# Substitutions in a nanobody designed against a Bilophila wadsworthia protein

The target was a C-GCAxxG-C-C family protein from Bilophila wadsworthia.

Target sequence: MMVSYGRCAQKICRIFAEHLGITEKQALGMSAPFGCGLGHAETCGCVAAALLVLGLRHAPESMEDAEKMAAVLQEKSSEFEKCFVERWGGLTCKAILKTDIAATSTAMKEAAEAGLFATICAPMIEDTCTILKEMLEEKV

Starting nanobody, numbered sequentially along the chain: EVQLVESGGGQVETGGSLRLSCQASGSTSSILIIAWFRQRPGKEREFVATILRRGGSTTYGSSVKGRFTISRDNAKSTVYLQMNSLKPEDTAVYYCYAYTPKSTSWGQGTQVTVSS

In silico complex, binder last:
Amino acid sequence: MMVSYGRCAQKICRIFAEHLGITEKQALGMSAPFGCGLGHAETCGCVAAALLVLGLRHAPESMEDAEKMAAVLQEKSSEFEKCFVERWGGLTCKAILKTDIAATSTAMKEAAEAGLFATICAPMIEDTCTILKEMLEEKV
Amino acid sequence: EVQLVESGGGQVETGGSLRLSCQASGSTSSILIIAWFRQRPGKEREFVATILRRGGSTTYGSSVKGRFTISRDNAKSTVYLQMNSLKPEDTAVYYCYAYTPKSTSWGQGTQVTVSS
Repeated sequence: MMVSYGRCAQKICRIFAEHLGITEKQALGMSAPFGCGLGHAETCGCVAAALLVLGLRHAPESMEDAEKMAAVLQEKSSEFEKCFVERWGGLTCKAILKTDIAATSTAMKEAAEAGLFATICAPMIEDTCTILKEMLEEKV
Repeated sequence: EVQLVESGGGQVETGGSLRLSCQASGSTSSILIIAWFRQRPGKEREFVATILRRGGSTTYGSSVKGRFTISRDNAKSTVYLQMNSLKPEDTAVYYCYAYTPKSTSWGQGTQVTVSS
């Protein structure tokens, strides 16, 4: 049963891989370390993946371009984060799950066995994809 | 906040069916998820099914997948759990659970007993 958690970021990035011009291997590899809030109940994997997707959508061509694009990238990041916080109550696994899944060496496994990831994170992945699809379809 | 009232529990024979209802009241517009949990005799509370109110995505625990169906009626602020092909192992107190950005809420529970 442990395989059903910690994959939020990979699930999201894989969905958007073709749209963003990256391979499935790249999507899965780049996103893999963000599971379970960096393994520490920190930044939610859905949030991390969403920021990666938006970063690719608005990708700068160089470091010089990155400086020029900084305001646009921050605006898109903030737009997602505001929407996500309004829906899910925070940007970290602790805030979203309303418990510290990294508090002890067994807390994460206990949360998984109690169904916390299946109850909250699985629907959250779907909602994150919905938010991203809407944001990626925006035209100016 | 949100108050939850379960109904529909009772006694049924193996192979039978029951439908549980969870009526939500209070600040129901803030609810993002409604879920069902159960506590079997001598066991910890465990996940059964969840539904995302936005879009209606559903997920099920492995022991009930294919037998139980979660559904909703937004007009009545009610979520249902249709339980088919019941087994003695499904005997438990079933709890409704609501998730909002700021809090979670539990119902009082309803007993389901599946006899041999």

All structures and binding effects were computed, and would need experiments to confirm them.

## 1. T50R, R54A, T59L, T104I

The mutant carrying T50R, R54A, T59L and T104I was predicted to bind far less strongly than the starting sequence. It had no reliable pose. In CDR2, T50 had hydrogen-bonded to the backbone of target T119 and rested against T119 and P123. Arginine may have been too large there, although the other substitutions could also have contributed.

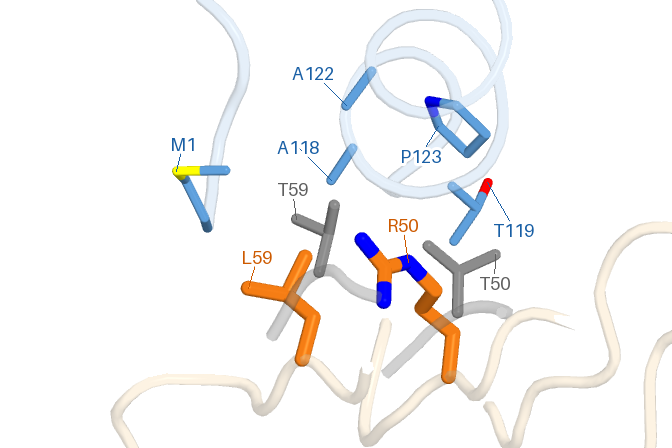
T50R and T59L near target A118, T119, A122 and P123, with old side chains gray, new ones orange and target residues blue. Dashes in these pictures mark polar contacts in a single prediction; a bond that most other predictions lack is treated as absent in the text.

## 2. L32I, R54K, Y99L, T104S

With L32I, R54K, Y99L and T104S, modelled association was far weaker than for the parent sequence, and no binding mode was convincing. Y99L was the least conservative substitution. In CDR3, Y99 had hydrogen-bonded to the target backbone at W88 and I96, which a leucine side chain cannot do.

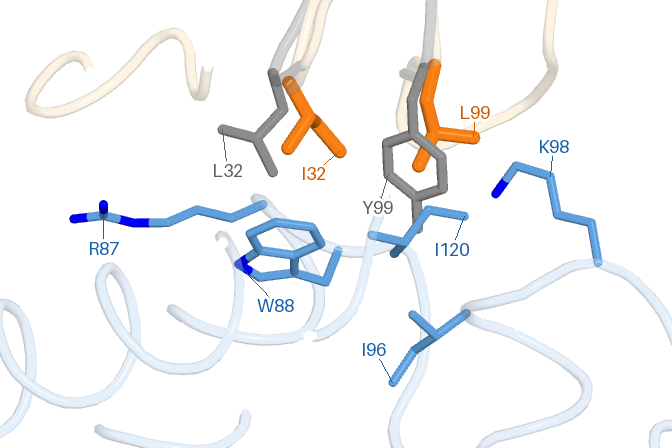
Y99L and L32I laid onto the earlier design's pose, near target R87, W88, I96, K98 and I120.

## 3. T50I, Y97R

Per the model, T50I with Y97R probably lowered affinity greatly. The pose was again uncertain. Both original residues had touched target T119, so losing the T50 hydroxyl, replacing the Y97 ring with a charge, or both may have disrupted that contact.

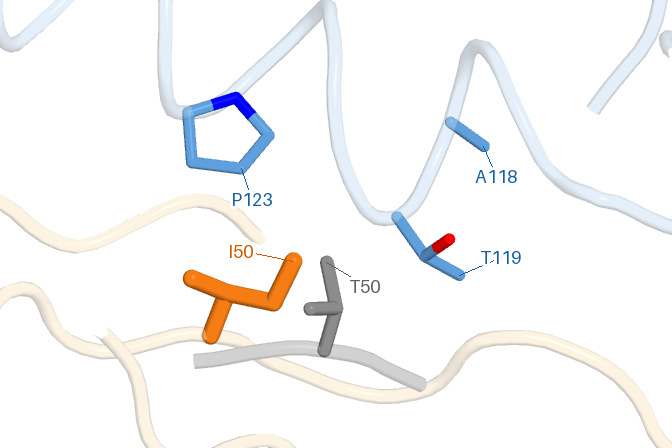
T50I near target A118, T119 and P123.

## 4. S103D

Given S103D, the mutant was expected to surpass the parent sequence in binding, and it became the new parent. Serine and aspartate at this CDR3 position both only grazed target K98. Attraction to the positive lysine was plausible, but no salt bridge appeared.

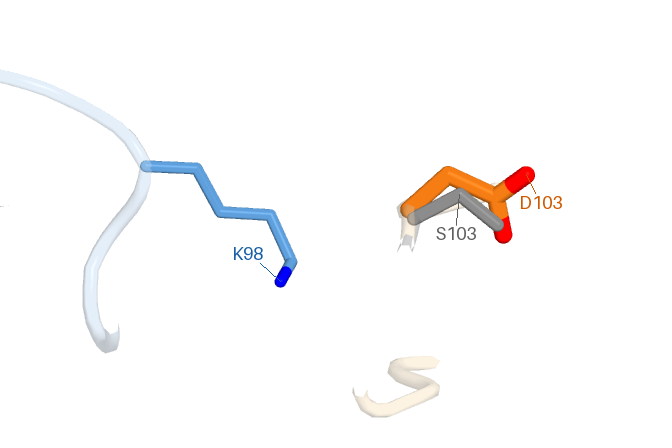
S103D near target K98.

## 5. L32Q, I33V

The L32Q and I33V mutant was predicted to bind far more strongly than the parent sequence, and both CDR1 substitutions were kept. Q32 lay against target R87 and W88, as leucine had. The smaller V33 retained target W88 and P123 but gave up T119 and I120, while binder L52 gained contact with target E126. Glutamine may have suited the charged R87 better, or valine may have eased crowding; their effects were not separated.

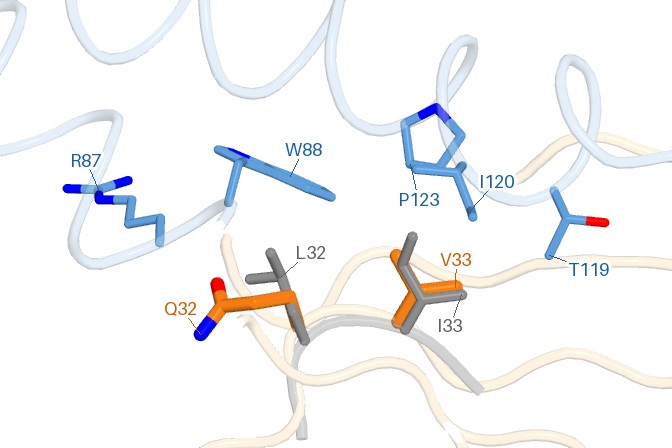
I33V and L32Q near target R87, W88, T119, I120 and P123.

## 6. R54T, T59Y, Y99W, K102L

With R54T, T59Y, Y99W and K102L, computed association was weaker than for the parent sequence. W99 kept the hydrogen bond to the target's I96 backbone but lost the one to W88. T54 only skimmed target R87 and D127, Y59 reached P123 as well as A122, and position 102 stayed peripheral. Binder L52 and S57 also lost contact with target E126. These losses may have outweighed the added aromatic surface.

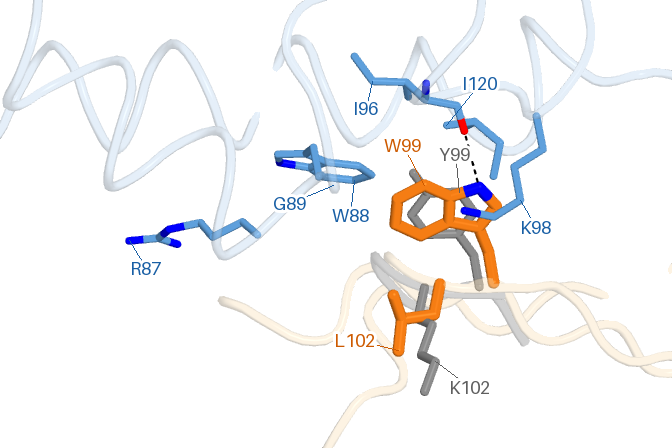
Y99W and K102L near target R87, W88, G89, I96, K98 and I120.

## 7. R53I, G55S, T58A, T104V

Per the model, R53I, G55S, T58A and T104V together probably raised affinity, and the mutant became the parent sequence. Positions 53 and 58 had no stable target contact before or after, S55 brushed target E126, and V104 lay against target K98 as threonine had. The unchanged binder R54 gained a salt bridge with target D127, suggesting an indirect benefit through CDR2 that could not be assigned to one substitution.

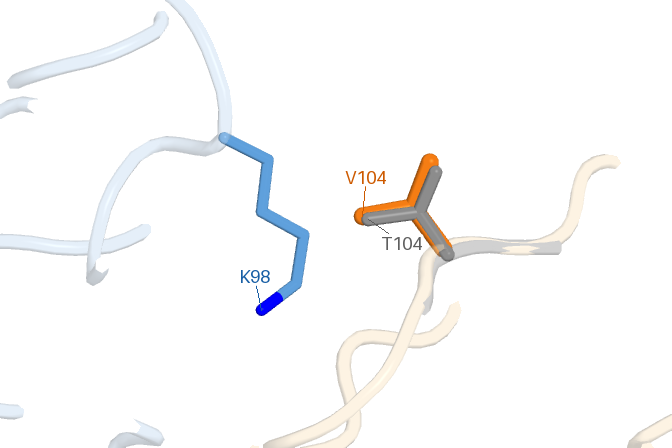
T104V near target K98.

## 8. Q32L, A58T

Given the reversions Q32L and A58T, the mutant was expected to fall far short of the parent sequence in binding. L32 still touched target R87 and W88, and position 58 remained out of contact. Elsewhere, binder T50 lost target P123 and L52 lost D127, while F47 gained G115 and Y99 exchanged its packing against K98 for a hydrogen bond. Together with mutant 5, this pointed toward glutamine at 32, although neither comparison isolated it.

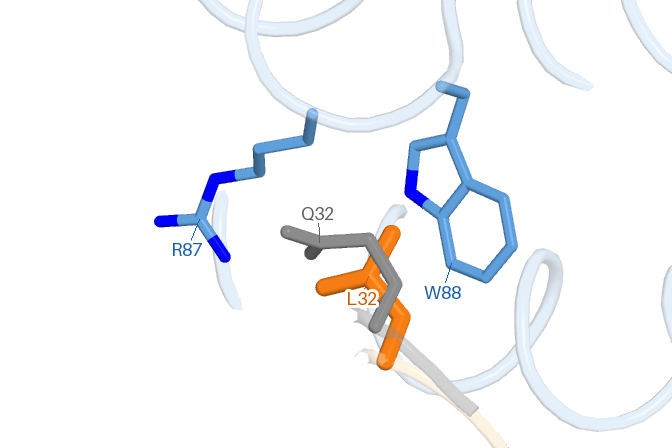
Q32L near target R87 and W88.

## 9. T50L

The T50L mutant was predicted to bind far less strongly than the parent sequence. Leucine still touched target T119 and P123 but could not hydrogen-bond to the T119 backbone. Binder F47 also lost target A118, and L52 lost D127. The position appeared to need threonine's hydroxyl, its small size, or both, consistent with mutants 1 and 3.

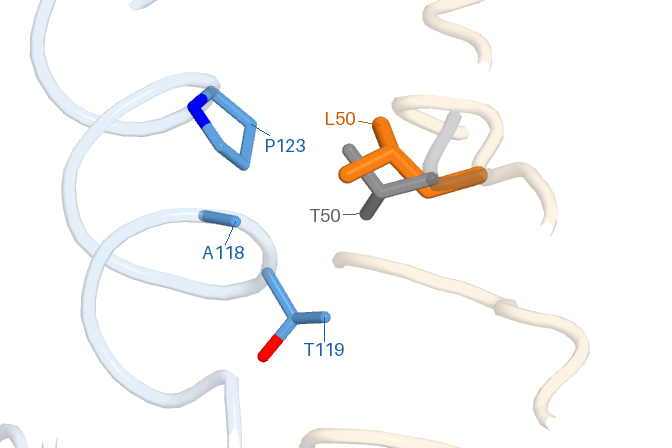
T50L near target A118, T119 and P123.

## 10. Y99L

With Y99L alone, modelled association was far weaker than for the parent sequence. Tyrosine had contacted target W88, K98 and I120 and hydrogen-bonded to the W88 and I96 backbone; leucine merely touched W88. The pose shifted, and despite new contacts for binder F47, T50 and L52, T50 lost its hydrogen bond to target T119. Y99 therefore seemed to hold the wider interface in register.

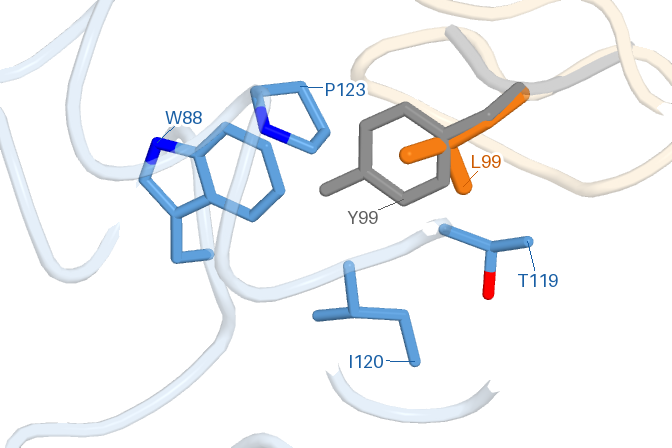
Y99L, with the old binder laid onto the new pose, near target W88, T119, I120 and P123.

## 11. T59V

Per the model, T59V probably left affinity about the same, and it was not retained. Valine, similar in shape but nonpolar, sat more closely against target A122 than threonine had. That small hydrophobic contact apparently added little.

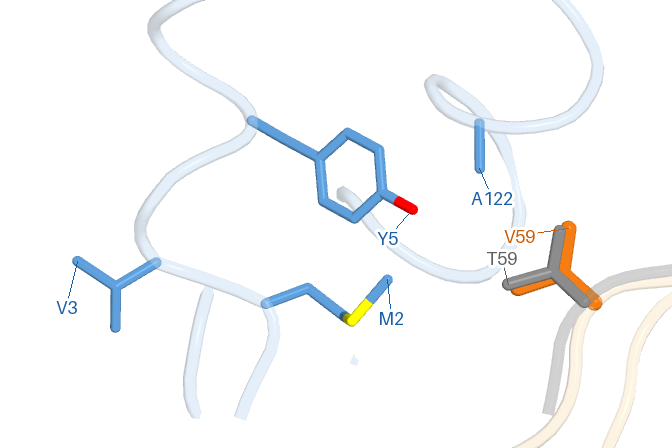
T59V near target M2, V3, Y5 and A122.

## 12. Y99R

Given Y99R, the mutant was expected to bind far less well than the parent sequence. Arginine touched target I120 and hydrogen-bonded to the T119 backbone, abandoning W88, I96 and K98. As the pose shifted, binder Q32 lost target R87, V33 lost W88, and F47 moved from T119 toward E113 and G115. Length and hydrogen-bonding capacity apparently could not replace the flat ring and hydroxyl of tyrosine.

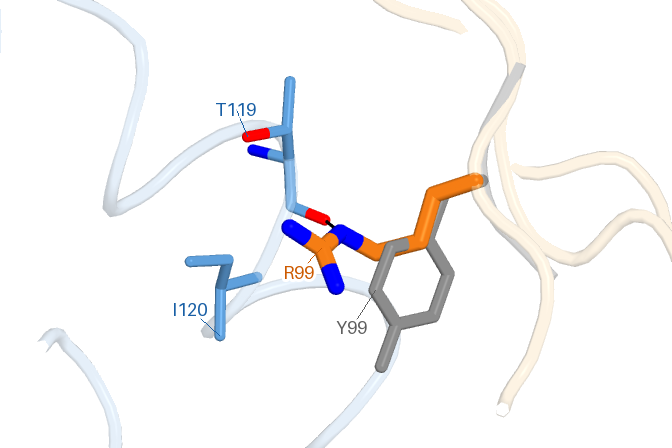
Y99R, with the old binder laid onto the new pose, near target T119 and I120.

## 13. A35V, T50F, R54L, S57D

The mutant carrying A35V, T50F, R54L and S57D was predicted to bind less strongly than the parent sequence. It adopted a different pose, with V35 against target A118, F50 against A118 and A122, and the L54 backbone hydrogen-bonded to E126. D57 touched target K11 and formed a salt bridge with R14. These contacts seemingly did not compensate for losing the hydrogen bond to target T119 and the salt bridge to D127.

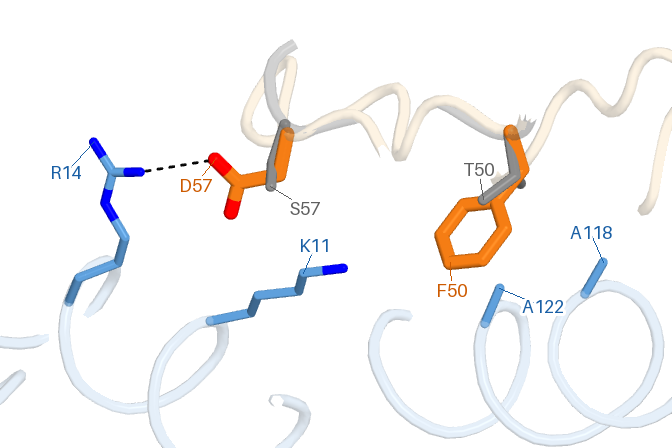
T50F and S57D, with the old binder laid onto the new pose, near target K11, R14, A118 and A122.

## 14. D103E

With D103E, computed association was about the same as for the parent sequence, so aspartate stayed. The longer glutamate still made only marginal contact with target K98. This fitted a loose electrostatic effect in which charge mattered more than reach.

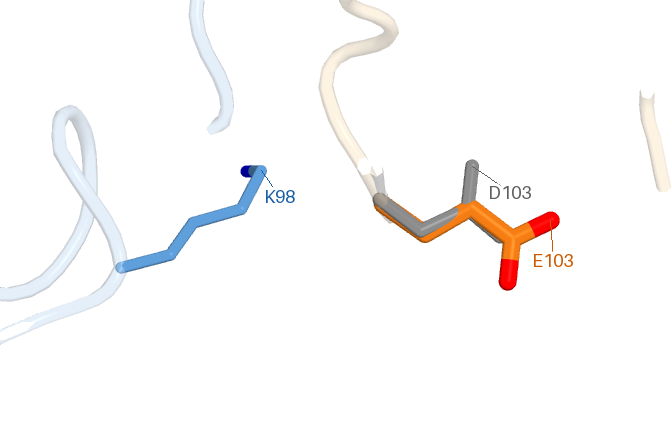
D103E near target K98.

## 15. T100A

Per the model, T100A probably made little difference to affinity, and it was not adopted. This CDR3 residue hydrogen-bonded to target K98 through its own backbone. Alanine preserved that bond, which likely explained the tolerance.

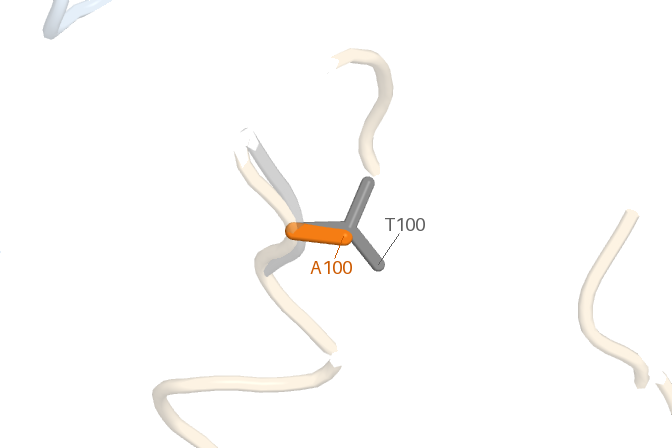
T100A, with no target residue close enough to be drawn.

## 16. A35E, S57D, Y97R, Y99M

Given A35E, S57D, Y97R and Y99M, the mutant was expected to fall well below the parent sequence in binding. No dependable pose emerged. E35 and R97 introduced charges at positions bordering target T119, D57 did so near the acidic target E126, and M99 lacked tyrosine's ring and hydroxyl. Any of these could have been responsible.

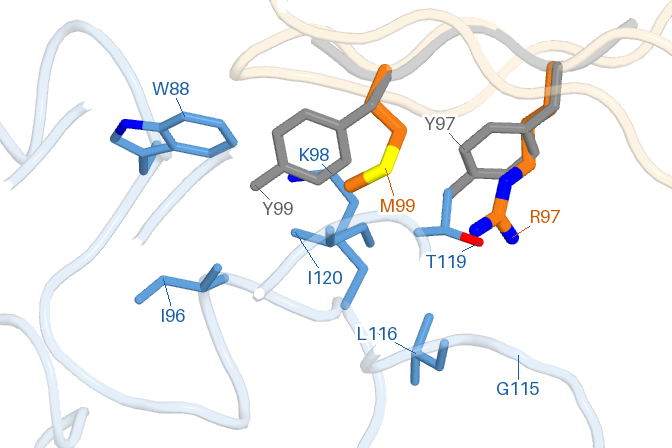
Y99M and Y97R laid onto the earlier design's pose, near target W88, I96, K98, G115, L116, T119 and I120.

## 17. T59A

The T59A mutant was predicted to bind about as strongly as the parent sequence, which was retained. Alanine lost threonine's faint contact with target A122. As with T59V, this contact appeared to matter little.

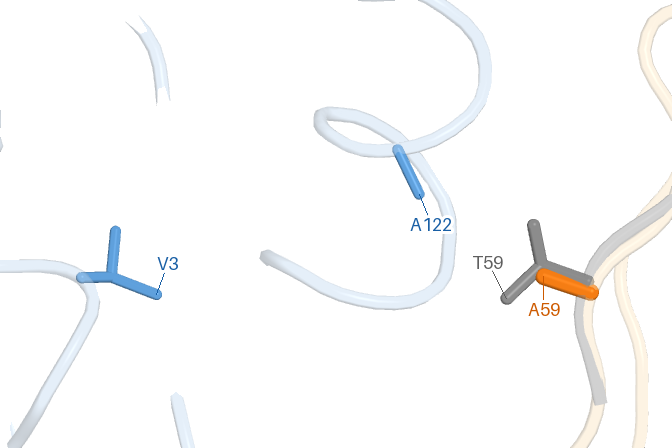
T59A near target V3 and A122.

## Final design and target preferences

Mutant 7 was the best design overall, carrying L32Q, I33V, R53I, G55S, T58A, S103D and T104V. It had a confidently modelled interface and was predicted to bind far more strongly than the starting sequence.

Final sequence: EVQLVESGGGQVETGGSLRLSCQASGSTSSIQVIAWFRQRPGKEREFVATILIRSGSATYGSSVKGRFTISRDNAKSTVYLQMNSLKPEDTAVYYCYAYTPKDVSWGQGTQVTVSS

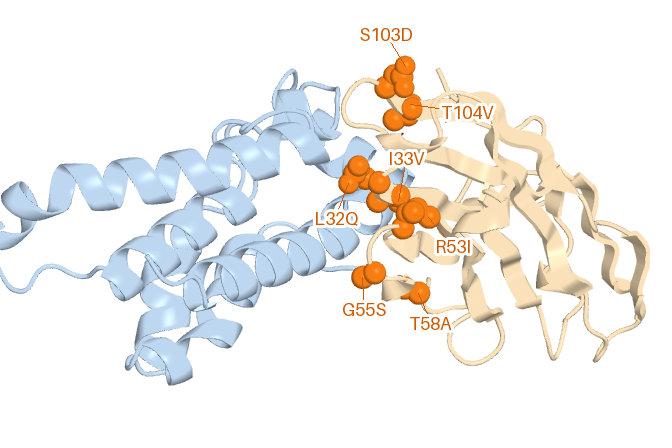
The final complex, with the target pale blue, the binder pale orange and side chains that differ from the start as orange spheres.

The predictions favored two anchors that combined close packing with hydrogen bonds to the target backbone: tyrosine at binder position 99, among target W88, I96, K98 and I120, and threonine at 50, against target T119 and P123. Binder F37, F47 and Y97 surrounded T119 with aromatic rings, and L52 covered W88 and P123, although none was tested alone.

Around this core, the model favored glutamine at 32 paired with valine at 33 beside target W88, and an acidic residue at 103 near target K98. The best design also had R54 paired with target D127, despite the nearby positive R87. Position 59 tolerated valine or alanine, and position 100 tolerated alanine.

The predictions argued against larger side chains at 50 and against replacing Y99, since every mutant with either change fared worse. Less directly, they also discouraged placing charges beside target T119.